A binder for this site on a branched-chain amino acid aminotransferase from Campylobacterota faced a problem of mixed chemistry. Tyrosines, prolines and aliphatic side chains lay along strands and loops beside charged groups, which give up their water only at a cost.

Target sequence: MHPASPLLLETIKIEEGEVFNLPYHQARLDHSRSTLFNAEDPLSLSKIIEAPQKGLYRCRILYDTQLHSIEYIPYVPKKITTLRIIPSNIEYAHKYADREAFDTLLRMNSNVDEIIIEKEGLLTDTTISNIAFYDGGKWVTPVKPLLQGTMRSKLIDEGFLATADITKEALHKYTHVALINAMIGFKILNHYDIRT

Starting nanobody: EVQLQASGGGFVQPGGSLRLSCAASGSKISFFSIGWFRQAPGKEREFVSAIRSSGGGKSYYADSVKGRFTISRDNSKNTVYLQMNSLRAEDTATYYCAPYADDREEGGYPYWGQGTQVTVSS

Here is the predicted structure of the unmutated complex.
Amino acid sequence: MHPASPLLLETIKIEEGEVFNLPYHQARLDHSRSTLFNAEDPLSLSKIIEAPQKGLYRCRILYDTQLHSIEYIPYVPKKITTLRIIPSNIEYAHKYADREAFDTLLRMNSNVDEIIIEKEGLLTDTTISNIAFYDGGKWVTPVKPLLQGTMRSKLIDEGFLATADITKEALHKYTHVALINAMIGFKILNHYDIRT
Amino acid sequence: EVQLQASGGGFVQPGGSLRLSCAASGSKISFFSIGWFRQAPGKEREFVSAIRSSGGGKSYYADSVKGRFTISRDNSKNTVYLQMNSLRAEDTATYYCAPYADDREEGGYPYWGQGTQVTVSS
């Protein structure tokens, strides 16, 4: 349950001065502001981002009806090998800055690197990424994620990802898993252990 | 890529003062929130202070240094400073500066660079 005027985030990849996938981030910001706040005045990401010209950064934008902050944080990906499937009723249809529900689940599962949220018997997301599984012919992502990730949306638009309901019982049908977010793109896990 | 260099350490008597500098090269320091961290021999690295990159420049301090240390930013000199007053023996450590983030998203700044030694001894 979120406050009446929650704060939201966009996390945008900046690499060697290039701002990645900005139209998808703009569309998500626009959708969230319209849906949650009835805010229709423009808040243009291209006008507020001043990209550092060298290196890899996550550009962290905090907003509601207005811009609150923009920060640039040098980025090094977290290594993820072990994941645990955890049933939960978490709602995260918008990218809320308040992540306490995810933080609590991670603290309760400190013996794994990440969790996979199972909602109503279906796999959804990790705490930081959408997921996909390879069936021998195509990559399949959950049709009902927790969050409509910008990279997920791009990969679906490009025809790279198919969608389906995925259960933990059906995981034996798949040979590979990938994590998907704005910073890592589409990252196949070379070594992984998914626990129930 | 941005590089941050800490300097200004030295020997000082208890109760004395030092000012550390964190100078940026390869990018504007105004892009980054900057944190100071310290590590004494045999101890874990600990947070000391941070200053945000935003226009307000909000500052944060560990309880152990609050009231004695002041962090500041001078974007025209591409530098963040840590003014350390009323120094104590327990402030003896190597001090490092690095980009700072206060959220739990993955990633961070893994390279600490060379620090600057602060030794408080009578």
């Amino acid at each position: 349950m979120h406050p009446a005027s929650p704060l939201l985030l966009e996390t945008i990849k900046i690499e060697e001065g290039e701002v990645f996938n900005l139209p998808y981030h703009q569309a998500r910001l626009d959708h969230s502001r319209s849906t949650l706040f009835n805010a229709e005045d423009p808040l243009s990401l291209s006008k507020i981002i001043e990209a550092p010209q060298k290196g890899l950064y996550r550009c962290r934008i905090l907003y509601d009806t207005q811009l609150h902050s923009i920060e640039y944080i040098p980025y090094v990906p977290k290594k993820i090998t072990t994941l645990r499937i955890i049933p939960s009723n978490i709602e995260y249809a918008h990218k809320y800055a308040d992540r306490e529900a995810f933080d609590t689940l991670l603290r309760m599962n400190s013996n794994v690197d990440e969790i996979i949220i199972e909602k109503e018997g279906l796999l959804t997301d990790t705490t930081i990424s959408n997921i996909a599984f390879y069936d021998g012919g195509k990559w399949v992502t959950p049709v009902k994620p927790l969050l409509q990730g910008t990279m997920r949306s791009k990969l679906i638009d490009e025809g790279f990802l198919a969608t389906a309901d995925i259960t933990k019982e059906a995981l034996h049908k798949y040979t590979h898993v990938a994590l998907i977010n704005a910073m890592i793109g589409f990252k196949i896990l070379n070594h992984y252990d998914i626990r129930t | 890529e941005v590089q941050l260099q800490a300097s200004g350490g030295g020997f000082v008597q208890p109760g004395g003062s030092l000012r550390l500098s964190c100078a940026a090269s390869g990018s504007k320091i105004s892009f980054f929130s900057i944190g100071w961290f310290r590590q004494a021999p045999g101890k874990e690295r600990e947070f000391v202070s941070a200053i945000r990159s935003s226009g307000g420049g909000k500052s944060y301090y560990a309880d152990s240094v609050k009231g004695r240390f002041t962090i500041s930013r001078d974007n025209s000199k591409n530098t963040v400073y840590l003014q350390m007053n009323s120094l104590r023996a327990e402030d003896t450590a190597t001090y490092y500066c690095a980009p700072y983030a206060d959220d739990r998203e993955e990633g961070g700044y893994p390279y600490w660079g060379q620090g600057t030694q602060v030794t408080v001894s009578s």

All structures and binding effects described here were computed, not measured. At the start, binder residues F31 and F32 in CDR1 lay around target Y72, while D103 and E105 in CDR3 paired with target cations. Each variant was built on the current lead, initially this design, and its mutations were kept only if it took over.

## F31M and P110F

Binder F31 rested against target E50, A51, P52 and Y72, and binder P110 against V76. Considered together, F31M and P110F tended to worsen predicted binding. M31 retained only P52, and F110 found no stable partner, suggesting that packing suffered at both sites.

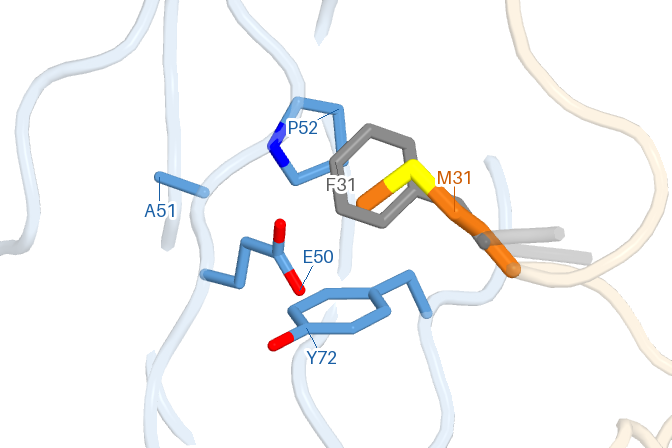
F31M is shown with the old side chain in gray, the new in orange, and target E50, A51, P52 and Y72 in blue. The close-ups each come from a single predicted structure, whose polar contacts are dashed; some don't hold up in repeat predictions, and the text doesn't count them.

## F31W and E105D

This variant enlarged the same F31 ring and shortened binder E105, which had hydrogen-bonded to target T11 and formed salt bridges with R58 and K95. The change helped predicted binding, and the variant became the current lead.

In a shifted pose, W31 met target P52, Y57 and Y72, with a backbone-to-backbone hydrogen bond to Y72. D105 kept T11 and K95, touched L9 and exchanged R58 for R99. A broader ring and a shorter acid probably suited this arrangement, though their contributions could not be separated.

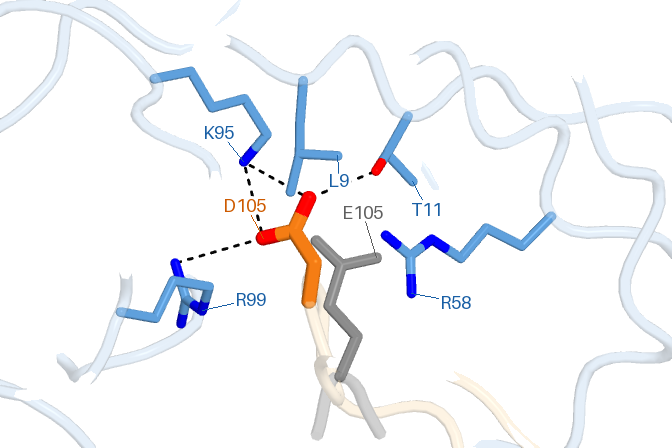
E105D is shown with target L9, T11, R58, K95 and R99.

## G26F and Y111V

The backbone of binder G26 hydrogen-bonded to target Y57, whereas binder Y111 had no consistent partner. The net prediction for G26F with Y111V was much poorer binding. F26 made no lasting contact, V111 only grazed target P74 and V76, and binder S27 also lost its bond to Y57. Replacing a flexible glycine may have distorted CDR1.

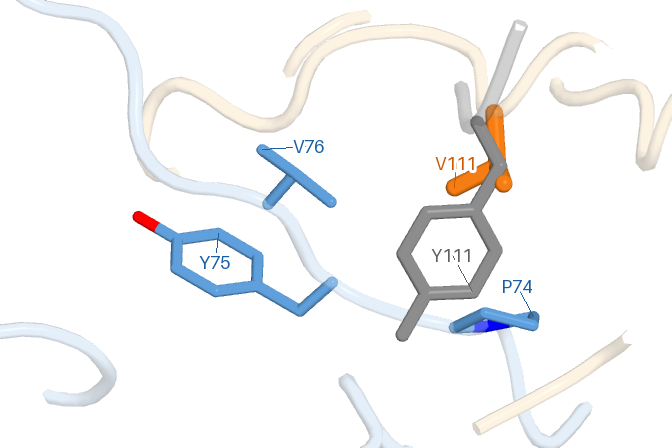
Y111V is shown beside target P74, Y75 and V76.

## E106G and G108L

Binder E106 lay among target T11, N181, A182 and M183, pairing with K95 and hydrogen-bonding to the backbones of A182 and M183. Binder G108 brushed target Y75 and V76. Altered by E106G and G108L, the binder had a far looser predicted grip. No reliable pose emerged, so new contacts could not be assessed, but losing a well-anchored carboxylate was a plausible cause.

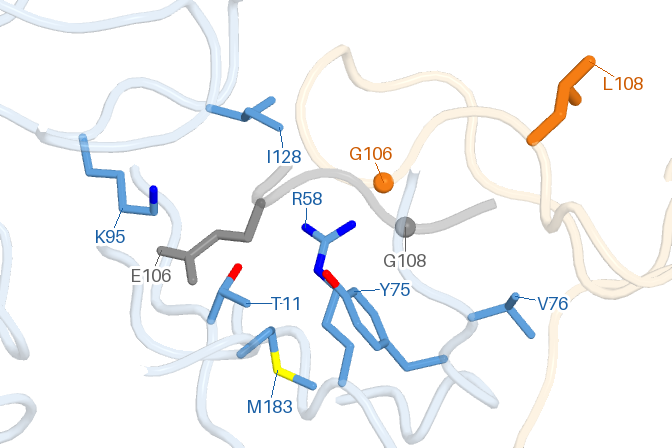
E106G and G108L are overlaid on the earlier pose near target T11, Y75, V76, K95 and M183.

## F32Y and E106G

Here the removal of that carboxylate from target K95 accompanied a hydroxyl added to binder F32, which had contacted target I73 and P74. The computed consequence for complex formation was a large loss. The binder sat differently, with Y32 against target P52, Y57 and Y72 and G106 disengaged. Suspicion again fell on E106G, although it was never tested alone.

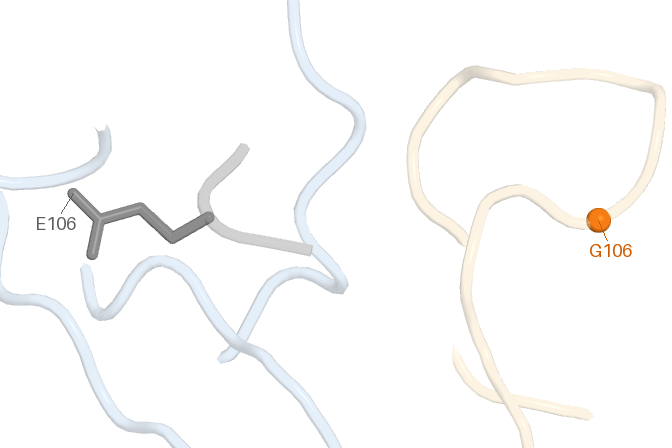
E106G is shown with the old binder overlaid on the new pose and no target residue near enough to draw.

## S54T and D105P

Binder S54 skimmed target S69, while binder D105 engaged L9, T11, K95 and R99. Taken together, S54T and D105P worsened predicted binding greatly. The complex could not be modelled with confidence. Proline removes the charge and constrains the backbone, so it seemed a likelier cause than the conservative threonine.

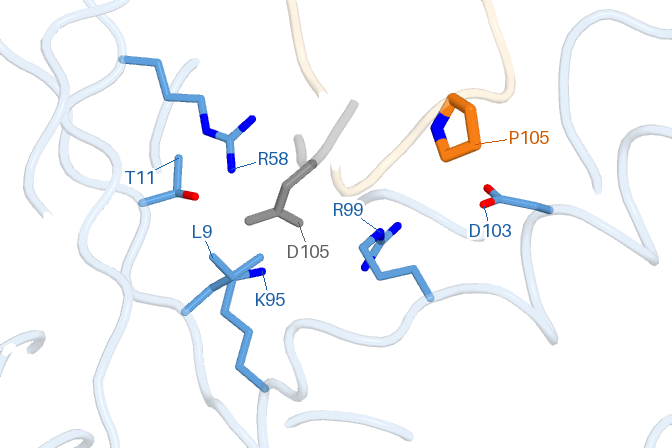
D105P is overlaid on the earlier pose near target L9, T11, R58, K95 and R99.

## Y109R and Y111F

Binder Y109 leaned on target K78 and shared a backbone hydrogen bond with V76, while binder Y111 remained unengaged. The change to R109 and F111 helped modelled binding, and both were carried forward.

R109 kept the backbone bond and lay along target V76, P77 and K78, and F111 settled against P74 and V76. The benefit probably came from nonpolar packing, to which arginine's long stem can contribute, since no new salt bridge appeared.

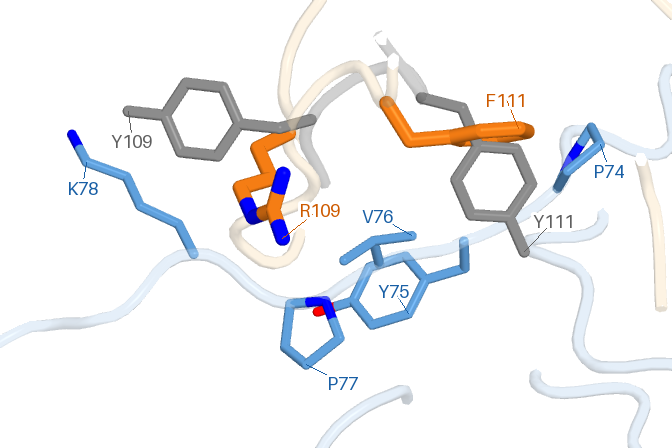
Y109R and Y111F are shown along target P74 through K78.

## W31L and D102W

Binder W31 covered target P52, Y57 and Y72, and binder D102 only just reached R60. On balance, W31L with D102W gave much poorer predicted binding. L31 contacted target E50, P52 and Y72 but lost Y57 and the backbone bond, while W102 grazed E71. Binder S27 and F32 also lost contacts, suggesting that the large ring had helped seat CDR1.

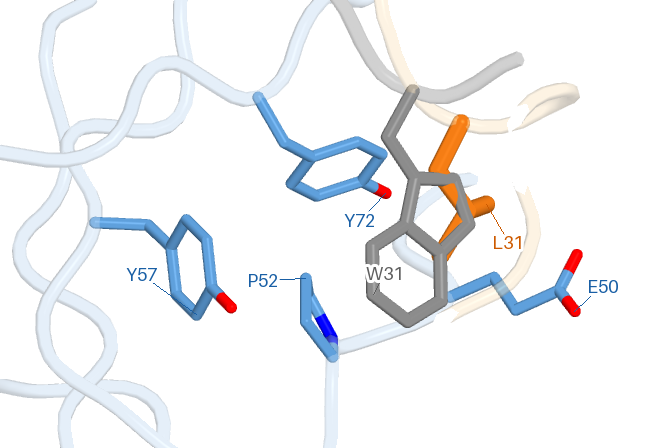
W31L is shown with target E50, P52, Y57 and Y72.

## F32L and F111L

Binder F32 touched target I73 and P74, and binder F111 touched P74 and V76. With both altered to leucine, the binder's predicted grip stayed about as it was, and the current lead was retained.

L32 kept P74, and L111 made only glancing contacts. Binder W31 lost target Y57 and its backbone bond to Y72, but gains elsewhere, including a salt bridge from binder D102 to target R60, may have compensated.

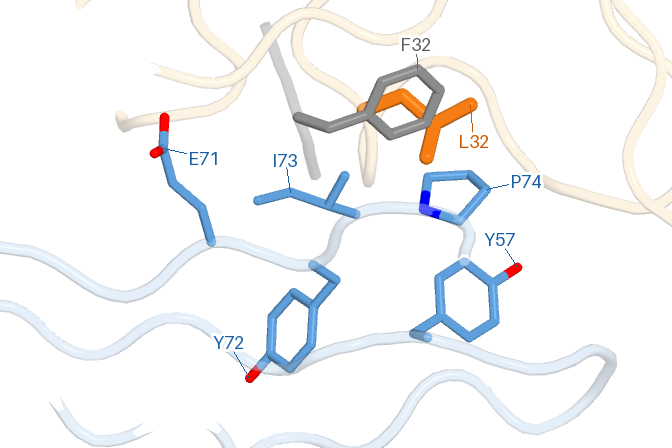
F32L is shown with target Y57 and E71 through P74.

## S27T and D102W

Binder S27 hydrogen-bonded to target Y57, and binder D102 lay at the fringe of R60. For complex formation, S27T with D102W meant a predicted gain, and this variant became the current lead.

T27 preserved the hydrogen bond, and W102 lay against target R60, plausibly because an indole face suits a guanidinium group. Binder F32 also gained target Y72, and binder D105 a salt bridge to R58. Neither mutation was isolated, but W31L now looked the likelier source of the earlier loss with D102W.

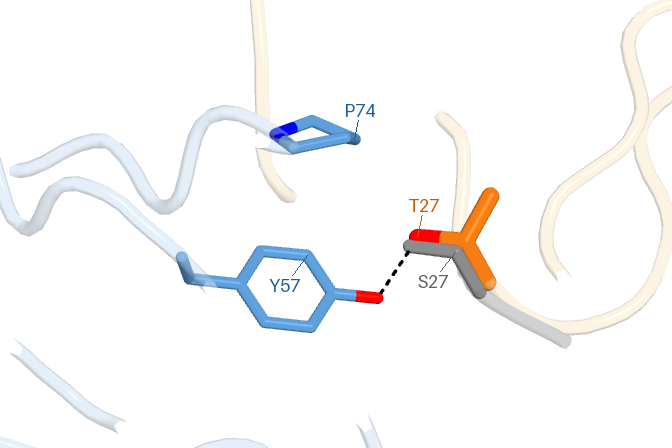
S27T is shown with target Y57 and P74.

## R104W and E106F

Binder R104 lightly touched target R99 and I128, while binder E106 held K95 and the backbones of A182 and M183. As a pair, R104W and E106F tended to worsen computed binding.

W104 found no steady partner. F106 fitted against target T11, K95, N181 and M183 without the carboxylate's polar bonds, and binder D105 lost its L9 contact and T11 hydrogen bond. Filling the space apparently did not replace matching its polarity.

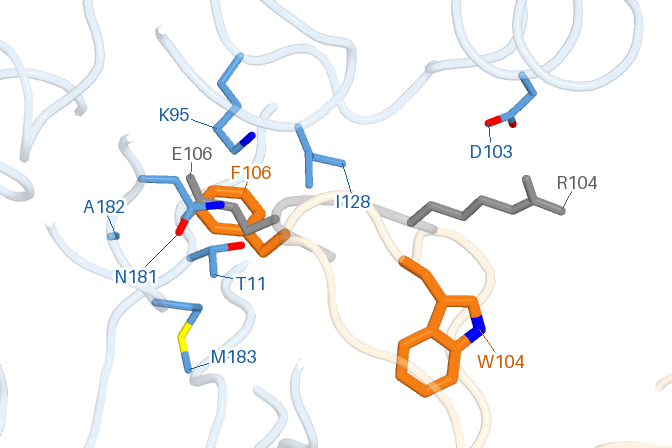
E106F and R104W are shown with target T11, K95, I128 and N181 through M183.

## S33R and A101S

Binder S33 hydrogen-bonded to target E71 through both side chain and backbone, and binder A101 scarcely met R58. The change to R33 and S101 hurt predicted binding severely.

R33 formed a salt bridge with E71 and S101 a hydrogen bond with R58, but R33 also approached target R60. Repulsion there, along with loosened contacts at binder E106, may have outweighed the new bonds.

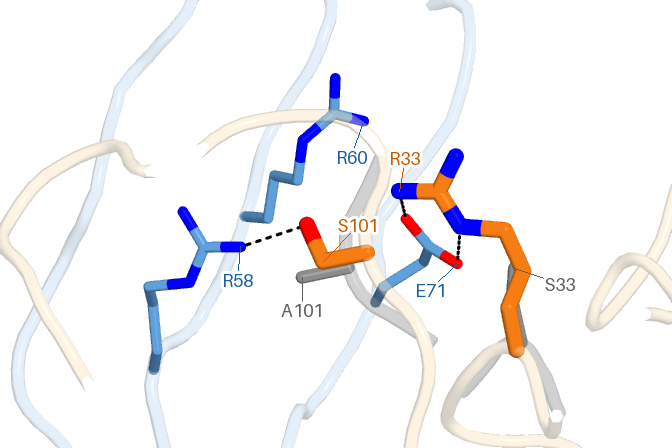
S33R and A101S are shown with target R58, R60 and E71.

## F32R and D105S

Binder F32 lay across target Y72, I73 and P74, while binder D105 paired with R58, K95 and R99. The overall prediction for F32R with D105S was far poorer binding. With no dependable pose, the cause could only be inferred: a charge had been placed at a largely nonpolar patch, and another withdrawn from a basic cluster.

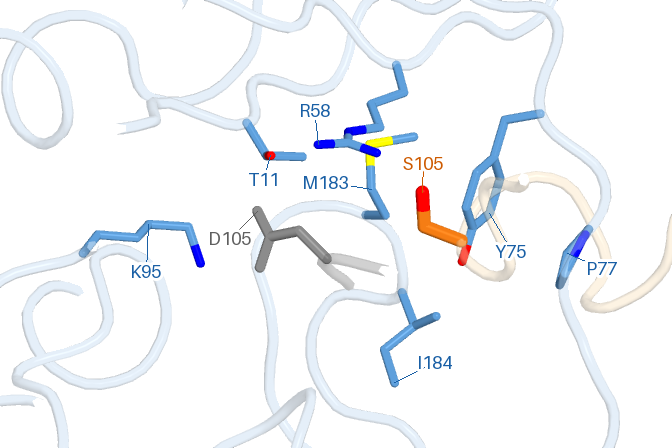
D105S is overlaid on the earlier pose near target T11, R58, Y75 and K95.

## P99L and E106N

Binder P99 rested on target P74, and binder E106 bridged K95 and the loop around A182. Once the binder was altered by P99L and E106N, its modelled grip loosened sharply. Its placement was too uncertain to reveal contacts. The shorter, neutral asparagine probably could not replace glutamate, and losing proline may have reshaped CDR3.

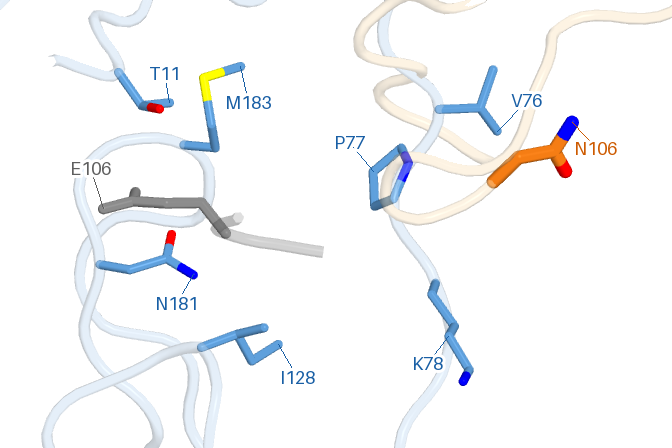
E106N is overlaid on the earlier pose near target T11, K78, N181 and M183.

## W31E and F32K

Binder W31 and F32 together covered target P52, Y57 and Y72 through P74. The expected consequence of W31E and F32K for complex formation was a large loss. No trustworthy pose was obtained, but charged side chains would presumably be costly to bury against these rings.

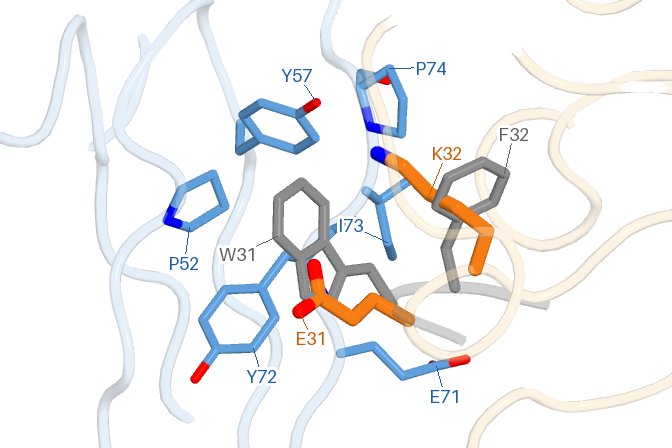
W31E and F32K are overlaid on the earlier pose near target P52, Y57 and E71 through P74.

## What the predictions favored

The best design carried S27T, F31W, D102W, E105D, Y109R and Y111F. It had a confidently modelled interface and was predicted to bind far better than the starting nanobody.

Final sequence: EVQLQASGGGFVQPGGSLRLSCAASGTKISWFSIGWFRQAPGKEREFVSAIRSSGGGKSYYADSVKGRFTISRDNSKNTVYLQMNSLRAEDTATYYCAPYAWDRDEGGRPFWGQGTQVTVSS

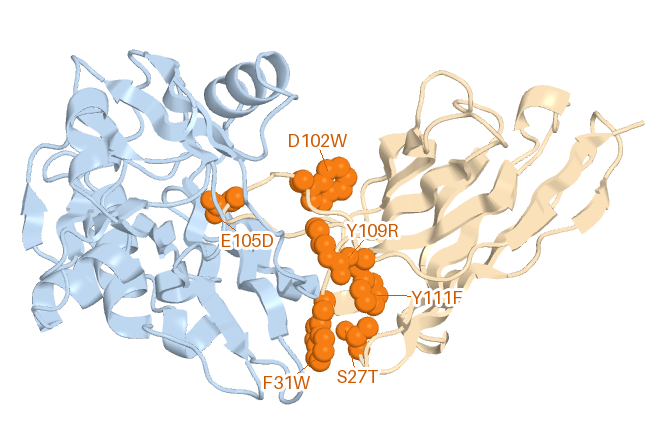
The final complex is shown with the target in pale blue, the binder in pale orange and the mutated side chains as orange spheres.

Because mutations came in pairs, individual preferences remained inferences. In the binder's CDR1, the predictions favored a large aromatic at 31 against target P52, Y57 and Y72, a hydrophobe at 32 over P74, and small hydroxyl side chains at 27 and 33 for Y57 and E71.

In CDR3, they favored acids at 105 and 106, facing target R58, K95 and R99 and the backbone around A182, alongside the unchanged binder D103 at R58 and R60. Binder W102 added packing against target R60, as did R109 and F111 around V76. Leucine was tolerated at 32 and 111.

The predictions argued against charges at binder positions 31 and 32, bulk at 26, a cation at 33 beside target R60, and any loss of the carboxylates at 105 and 106.